Biochemist: An exposed phenylalanine sits on a strand of our target, the putative ferrous iron transport protein A from Bdellovibrio.

The target reads: MNLHDMTIKSGQSVEITGFAGEDVLRERLHEMGLRVGSIITILGKAPFGGPLLIRFNTSFLALRKEEASCALVMLK

The starting nanobody reads: QLQLVESGGGLVQAGGSMRLSCAASGSISGSPMGWHRQAPGKQRELVAAIGYDIIYYDDSVKGRFTISRDNTKNTVYLQMNSLKVEDTAVYYCARGLITAGGYQYWGQGTQVTVSS

Predicted complex (target, then binder):
Amino acid sequence: MNLHDMTIKSGQSVEITGFAGEDVLRERLHEMGLRVGSIITILGKAPFGGPLLIRFNTSFLALRKEEASCALVMLK
Amino acid sequence: QLQLVESGGGLVQAGGSMRLSCAASGSISGSPMGWHRQAPGKQRELVAAIGYDIIYYDDSVKGRFTISRDNTKNTVYLQMNSLKVEDTAVYYCARGLITAGGYQYWGQGTQVTVSS
Repeated sequence: MNLHDMTIKSGQSVEITGFAGEDVLRERLHEMGLRVGSIITILGKAPFGGPLLIRFNTSFLALRKEEASCALVMLK
Repeated sequence: QLQLVESGGGLVQAGGSMRLSCAASGSISGSPMGWHRQAPGKQRELVAAIGYDIIYYDDSVKGRFTISRDNTKNTVYLQMNSLKVEDTAVYYCARGLITAGGYQYWGQGTQVTVSS
């Protein structure tokens, strides 16, 4: 299950289990500090395929659809 | 380089209200913005965030605090009502959205002290 397709309530946490998709998008996620094993909290998702707002550590960021689709996750 | 300057902090009695402002030196349109706080001896924690149509609050402040933004003034606000002594902390404004370069921008912080 990738992070974009998952239906999650605000405040739920997921663990990154892997990355897929194009190298440039995966590299961008790694540059933002995301790694396999990262625990992230979903803060919200904009409607109509809009960005996903997440938190990890003391950082928060918005992921676009194509970026979120590259993160493979499981519920915690 | 974006600069964030918090203002509006100070001393307030429990049950009171206070509004914090965060002025940005450049456009914050399209960026997620947030307020964090750090009490003495505690780790900095996210209190509220606003991005696109998304608004998030920590459970400890839900119903009492309201985050808002005015993109024409490049300013983010935190309206704090029904303040409690445990809300005492330094409050920091932050821009999320880490892009190439890996930075989350922070302000210098503004002290909020709630007395009983």

With each chain numbered sequentially, how do they meet?

Structural biologist: That phenylalanine is F60, and nanobody residues P32, H36, A94 and Q104 gather around it. CDR2 covers a neighboring target patch that includes L43, A46, P51 and L53. All structures and binding effects here are computed from a model's assessment of the interface, not measured.

Biochemist: The first round is Q104M, in CDR3. What happens?

Structural biologist: Q104 rests against target S59 and F60 and hydrogen-bonds to the backbone of T58 and F60. The swap scores about level with the start, which remains the working design. Methionine loses the bonds but keeps the packing, and binder L46 reaches F60, so nonpolar contact may offset the loss.

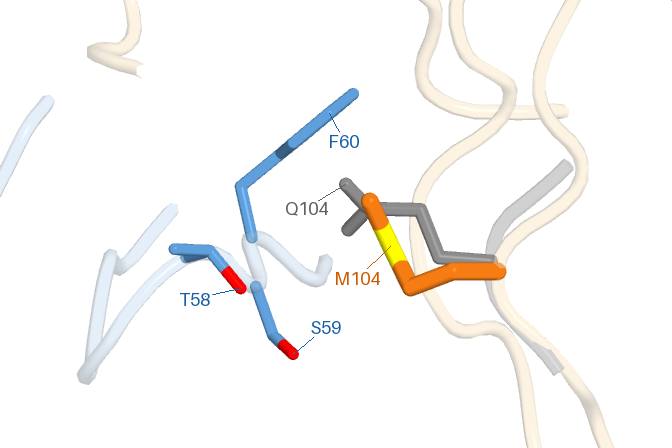
Q104M beside target T58, S59 and F60, with the old side chain gray, the new one orange and target residues blue. Only one of the repeated predictions is pictured each time, with dashes for its possible hydrogen bonds; the text goes by what most predictions agree on, which may be fewer bonds.

Biochemist: What about Y56L/L97F?

Structural biologist: Y56 in CDR2 leans on target L43, while L97 in CDR3 pairs its backbone with that of F60. This variant scores far below the start and is dropped. The nanobody cannot be placed reliably, so there are no new contacts to interpret, and neither swap can be singled out.

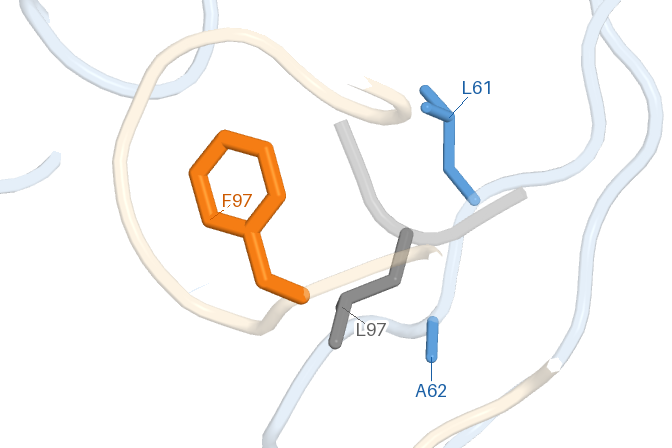
L97F with target L61 and A62.

Biochemist: And I98V, further along CDR3?

Structural biologist: I98 only grazes M32, on a target helix. Predicted stability is essentially unchanged, so isoleucine stays. Valine grazes the same residue, suggesting that the extra carbon contributes little.

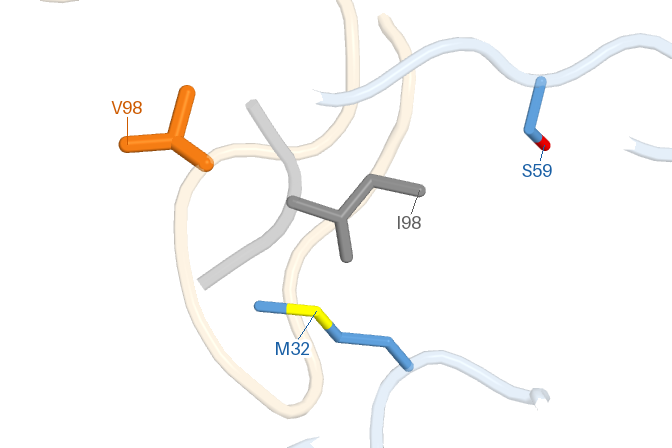
I98V near target M32 and S59.

Biochemist: What does L97I do?

Structural biologist: L97 has that backbone hydrogen bond to target F60. Isoleucine is predicted to stabilize the complex and enters the working design. It keeps the bond, adds backbone pairing with A62 and lies against L61, while binder A100 meets target E31. Side chains branched at the beta carbon favor extended backbones, which may help CDR3 align with the target strand.

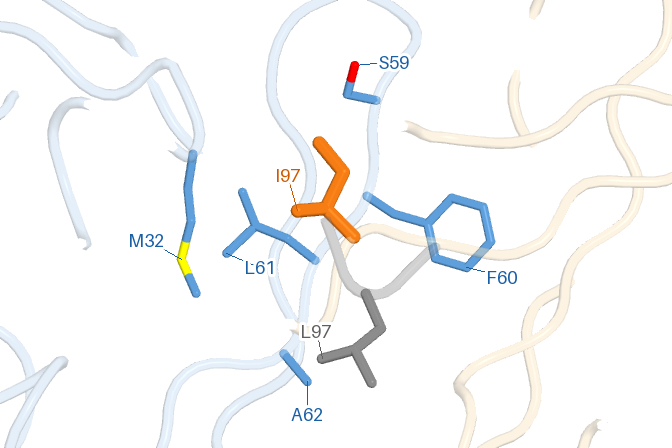
L97I among target M32, S59, F60, L61 and A62.

Biochemist: How does Y52G fare, in CDR2?

Structural biologist: The tyrosine covers target P51 and A62. Removing it is predicted to destabilize the complex severely, so Y52 stays. No dependable binding arrangement emerges. Glycine probably leaves that nonpolar patch bare, and may also loosen the loop.

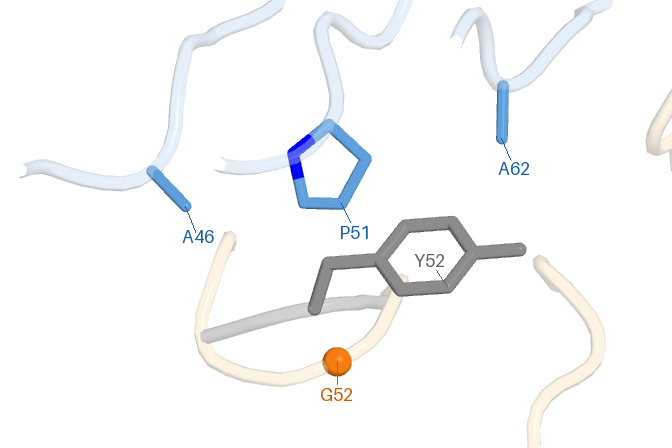
Y52G with target A46, P51 and A62.

Biochemist: Next comes Y103R/Q104M. What do those give together?

Structural biologist: Y103 has no lasting contact with the target, and Q104 bonds to the T58 and F60 backbone while touching S59 and F60. The pair scores above the working design, and both are carried forward. R103 also finds no steady partner, M104 keeps the packing without the bonds, and binder L46 gains F60. Q104M alone was neutral, which hints at a role for arginine, but that was before L97I, and the contacts don't settle it.

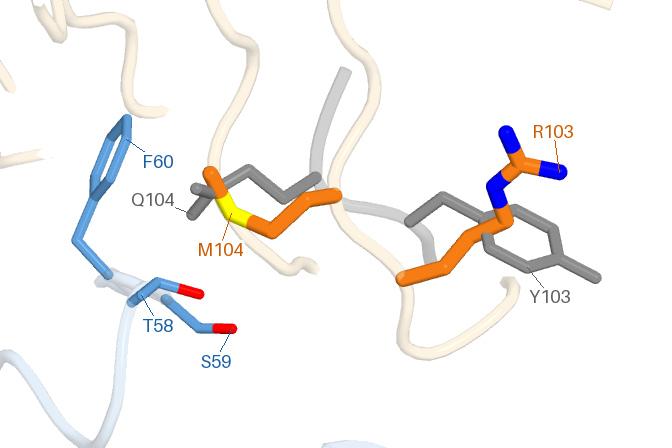
Y103R/Q104M with target T58, S59 and F60.

Biochemist: Back in CDR2, what about D53G/Y56F?

Structural biologist: D53 just brushes target A46, and Y56 sits on L43. Together the swaps are predicted to stabilize the complex, so both join the working design. G53 makes no persistent contact, and F56 still sits on L43. Glycine might ease the loop's turn, or shedding a charge and a hydroxyl might suit this largely nonpolar patch; this round cannot separate them.

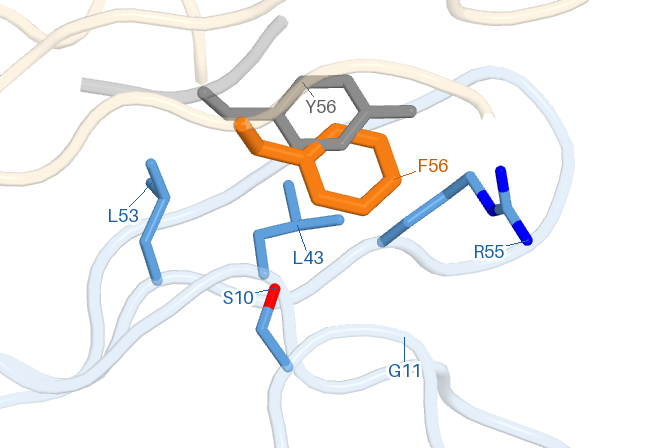
Y56F near target S10, G11, L43, L53 and R55.

Biochemist: And M104V?

Structural biologist: M104 lies across target S59 and F60. Valine scores below it and is not kept. It retains S59 but loses F60, probably because it is too short to reach the ring.

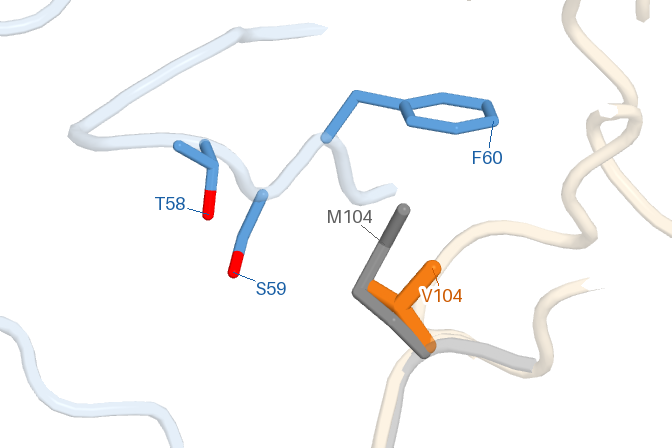
M104V beside target T58, S59 and F60.

Biochemist: What happens with Y52K?

Structural biologist: Y52 still rests on target P51 and A62. Lysine is predicted to destabilize the complex, so tyrosine remains. The new side chain leaves both partners and merely skims A46. A flexible, charged chain seems a poor substitute for a flat ring against proline.

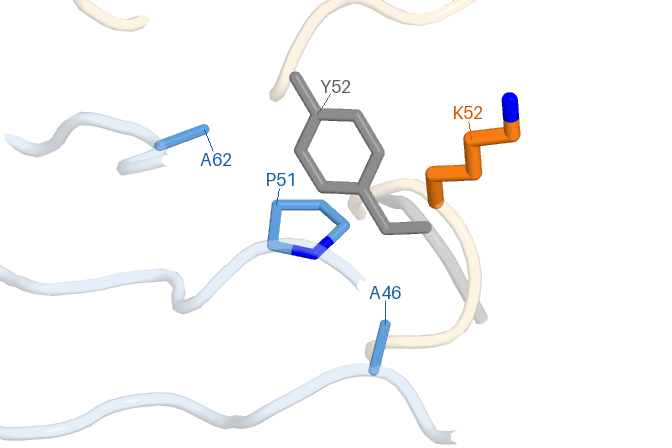
Y52K near target A46, P51 and A62.

Biochemist: How about G96L, in CDR3?

Structural biologist: G96 makes only glancing contact with target F60. With leucine, the variant scores far below the working design and is discarded. There is no trustworthy pose to inspect. A bulky side chain may crowd F60, or the loop may need glycine's backbone freedom to pair with the strand.

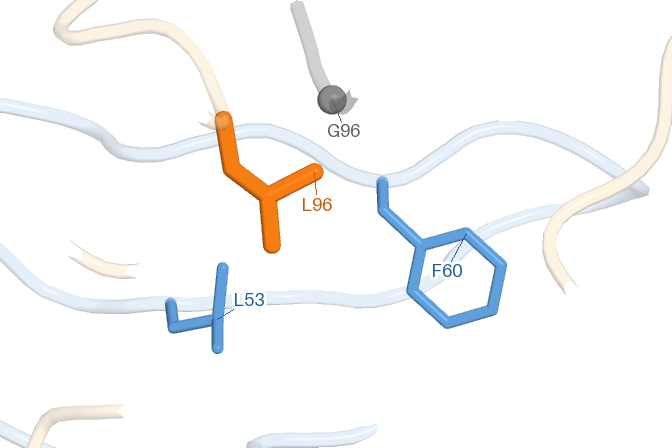
G96L with target L53 and F60.

Biochemist: And the CDR2 pair Y52M/I54T?

Structural biologist: Y52 covers target P51 and A62, and I54 spans G44, K45, A46 and L53. The combination scores below the working design, so neither stays. M52 holds P51 but loses A62, while T54 keeps its other partners but loses L53. Each thins the nonpolar coverage, and either could account for the drop.

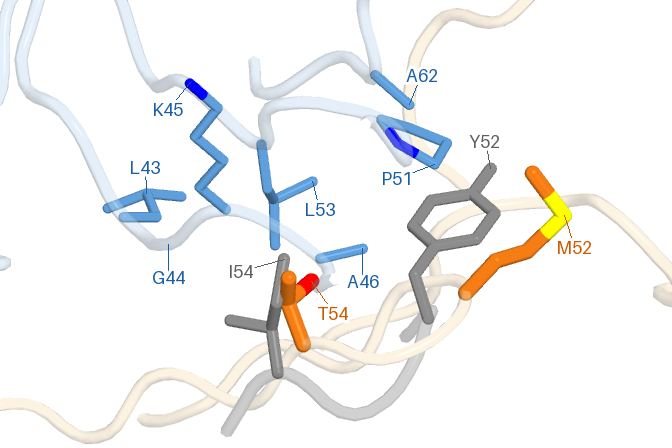
Y52M/I54T among target L43, G44, K45, A46, P51, L53 and A62.

Biochemist: What does R95I/I97N do to CDR3?

Structural biologist: R95 lightly touches target F60; I97 pairs with the F60 and A62 backbone and contacts L61. These swaps are predicted to destabilize the complex and are set aside. I95 remains marginal. N97 contacts L61 and A62 and bonds to the A62 backbone, but the backbone-to-backbone pairing is gone. Elsewhere, binder P32 gains target A62 and binder A49 gains F60, while binder L46 loses L43. The lost pairing is a plausible cause, though removing the arginine may matter too.

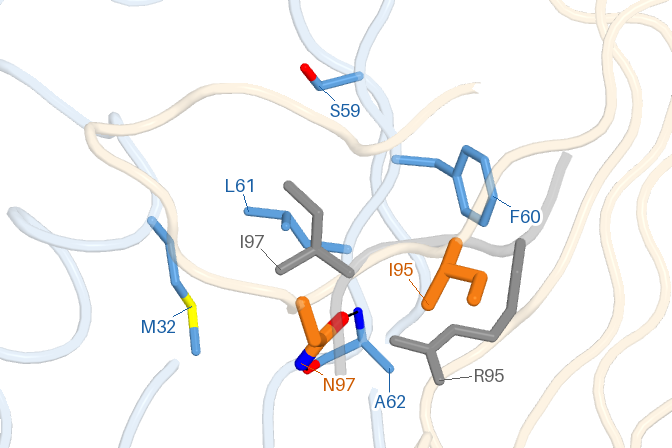
R95I/I97N with target M32, S59, F60, L61 and A62.

Biochemist: T99D puts a charge in that loop. With what effect?

Structural biologist: T99 scarcely reaches target M32. The variant scores on a par with the working design, which keeps threonine. Aspartate makes equally faint contact, so the position is probably peripheral enough to tolerate the charge.

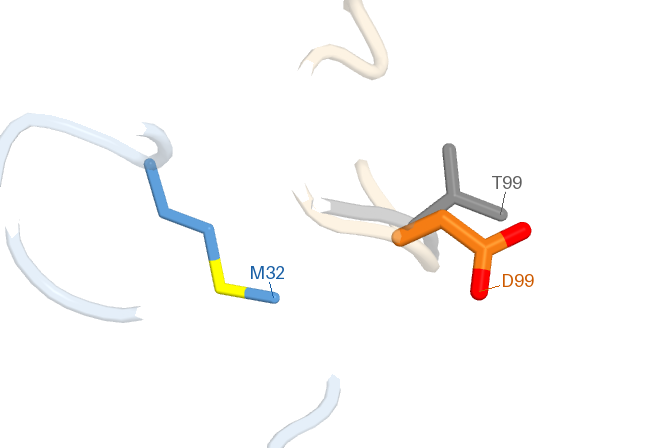
T99D near target M32.

Biochemist: What about A100P/M104Q?

Structural biologist: In the working design, A100 now rests on target R28, and M104 on S59 and F60. The pair scores below that design and is not adopted. Proline touches R28, E31 and M32 on the helix, and glutamine keeps the packing while restoring bonds to the T58 and F60 backbone. Those added contacts don't explain the result. Proline might strain the loop, or burying a polar amide might cost more than its bonds repay.

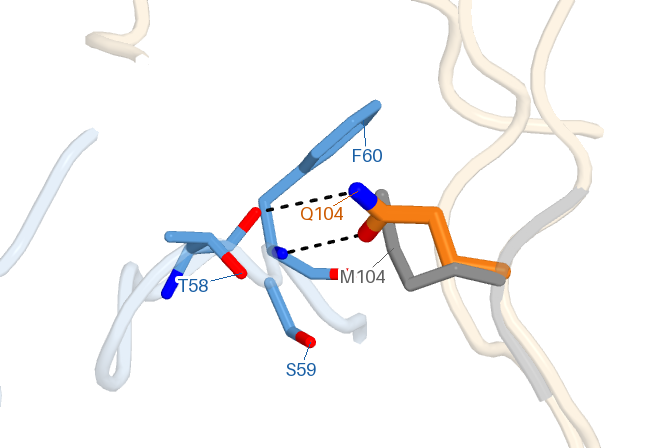
M104Q beside target T58, S59 and F60.

Biochemist: Y52W/F56H exchanges one ring for another at each position. How does that go?

Structural biologist: Y52 lies on target P51 and A62, and F56 on L43. The exchange is predicted to destabilize the complex, so the working design stands. Tryptophan keeps P51 but trades A62 for A46, and histidine still meets L43. The larger ring may fit less neatly, or the more polar one may suit leucine less well.

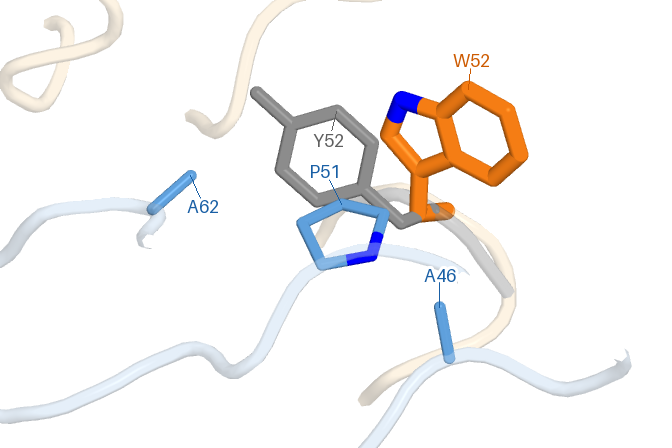
Y52W with target A46, P51 and A62.

Biochemist: And F56Y/I97L, returning both to their starting residues?

Structural biologist: F56 contacts target L43, while I97 touches L61 and pairs with F60 and A62. This scores below the working design, which retains F56 and I97. Yet leucine keeps those same contacts here, and tyrosine holds L43 and adds a hydrogen bond to target R55, so lost contacts are no explanation. Isoleucine's earlier advantage may lie in how readily it adopts the paired shape, since leucine can reach it too.

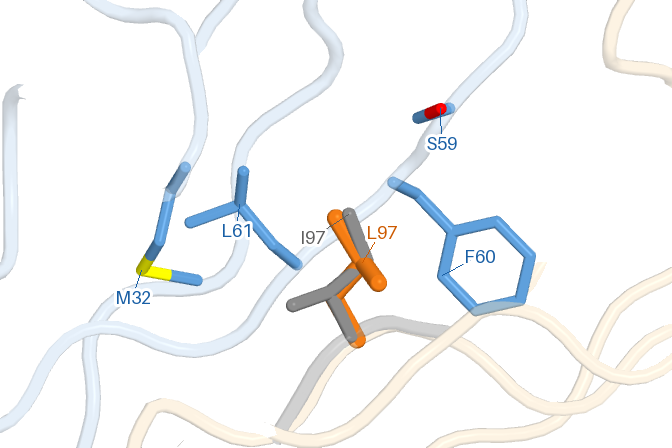
I97L among target M32, S59, F60 and L61.

Biochemist: What about G34A, in CDR1?

Structural biologist: G34 sits just within reach of target F60. Adding the methyl group is predicted to destabilize the complex, and glycine stays. Alanine presses on F60, but binder L46 and A94 both lose contact with it. The methyl probably nudges the ring out of its pocket.

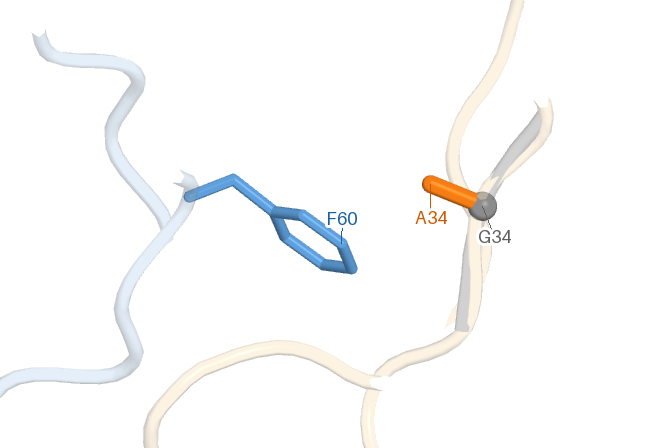
G34A beside target F60.

Biochemist: Which design ranks highest overall?

Structural biologist: The one carrying D53G/Y56F/L97I/Y103R/Q104M. It scores far above the start, although confidence in its predicted interface is only moderate.

Its sequence is: QLQLVESGGGLVQAGGSMRLSCAASGSISGSPMGWHRQAPGKQRELVAAIGYGIIFYDDSVKGRFTISRDNTKNTVYLQMNSLKVEDTAVYYCARGIITAGGRMYWGQGTQVTVSS

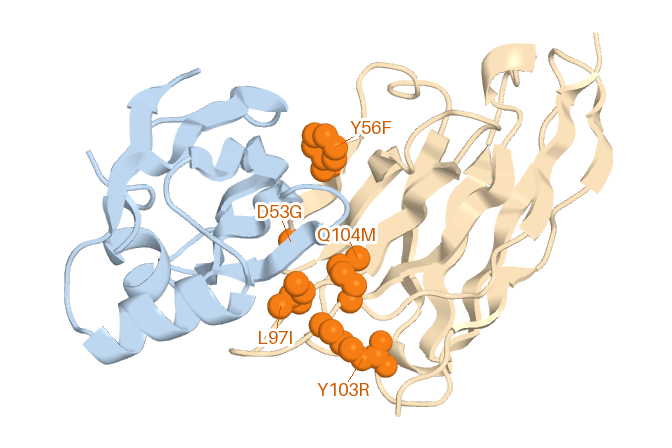
The whole final complex, with the target pale blue, the binder pale orange and side chains that differ from the start as orange spheres.

Biochemist: So what does this target want from a binder?

Structural biologist: The predictions favor a mostly nonpolar pocket for target F60, lined by binder P32, H36, L46, A94 and a long side chain such as M104, with H36 also bonding to the target's T58 backbone. They favor isoleucine at binder position 97, pairing backbone to backbone with target F60 and A62. In CDR2, they favor Y52 over target P51 and A62, and the best combination has I54 reaching target L53 and F56 on L43. Binder G53 and R103 come along without steady contacts or separately established benefits, while positions 98 and 99 tolerate the swaps tried.

The predictions argue against enlarging binder G34 or G96, stripping the ring from position 52, or shortening residue 104 until it misses F60. They also give no reason to chase hydrogen bonds for their own sake, since variants that add them can still score below the working design.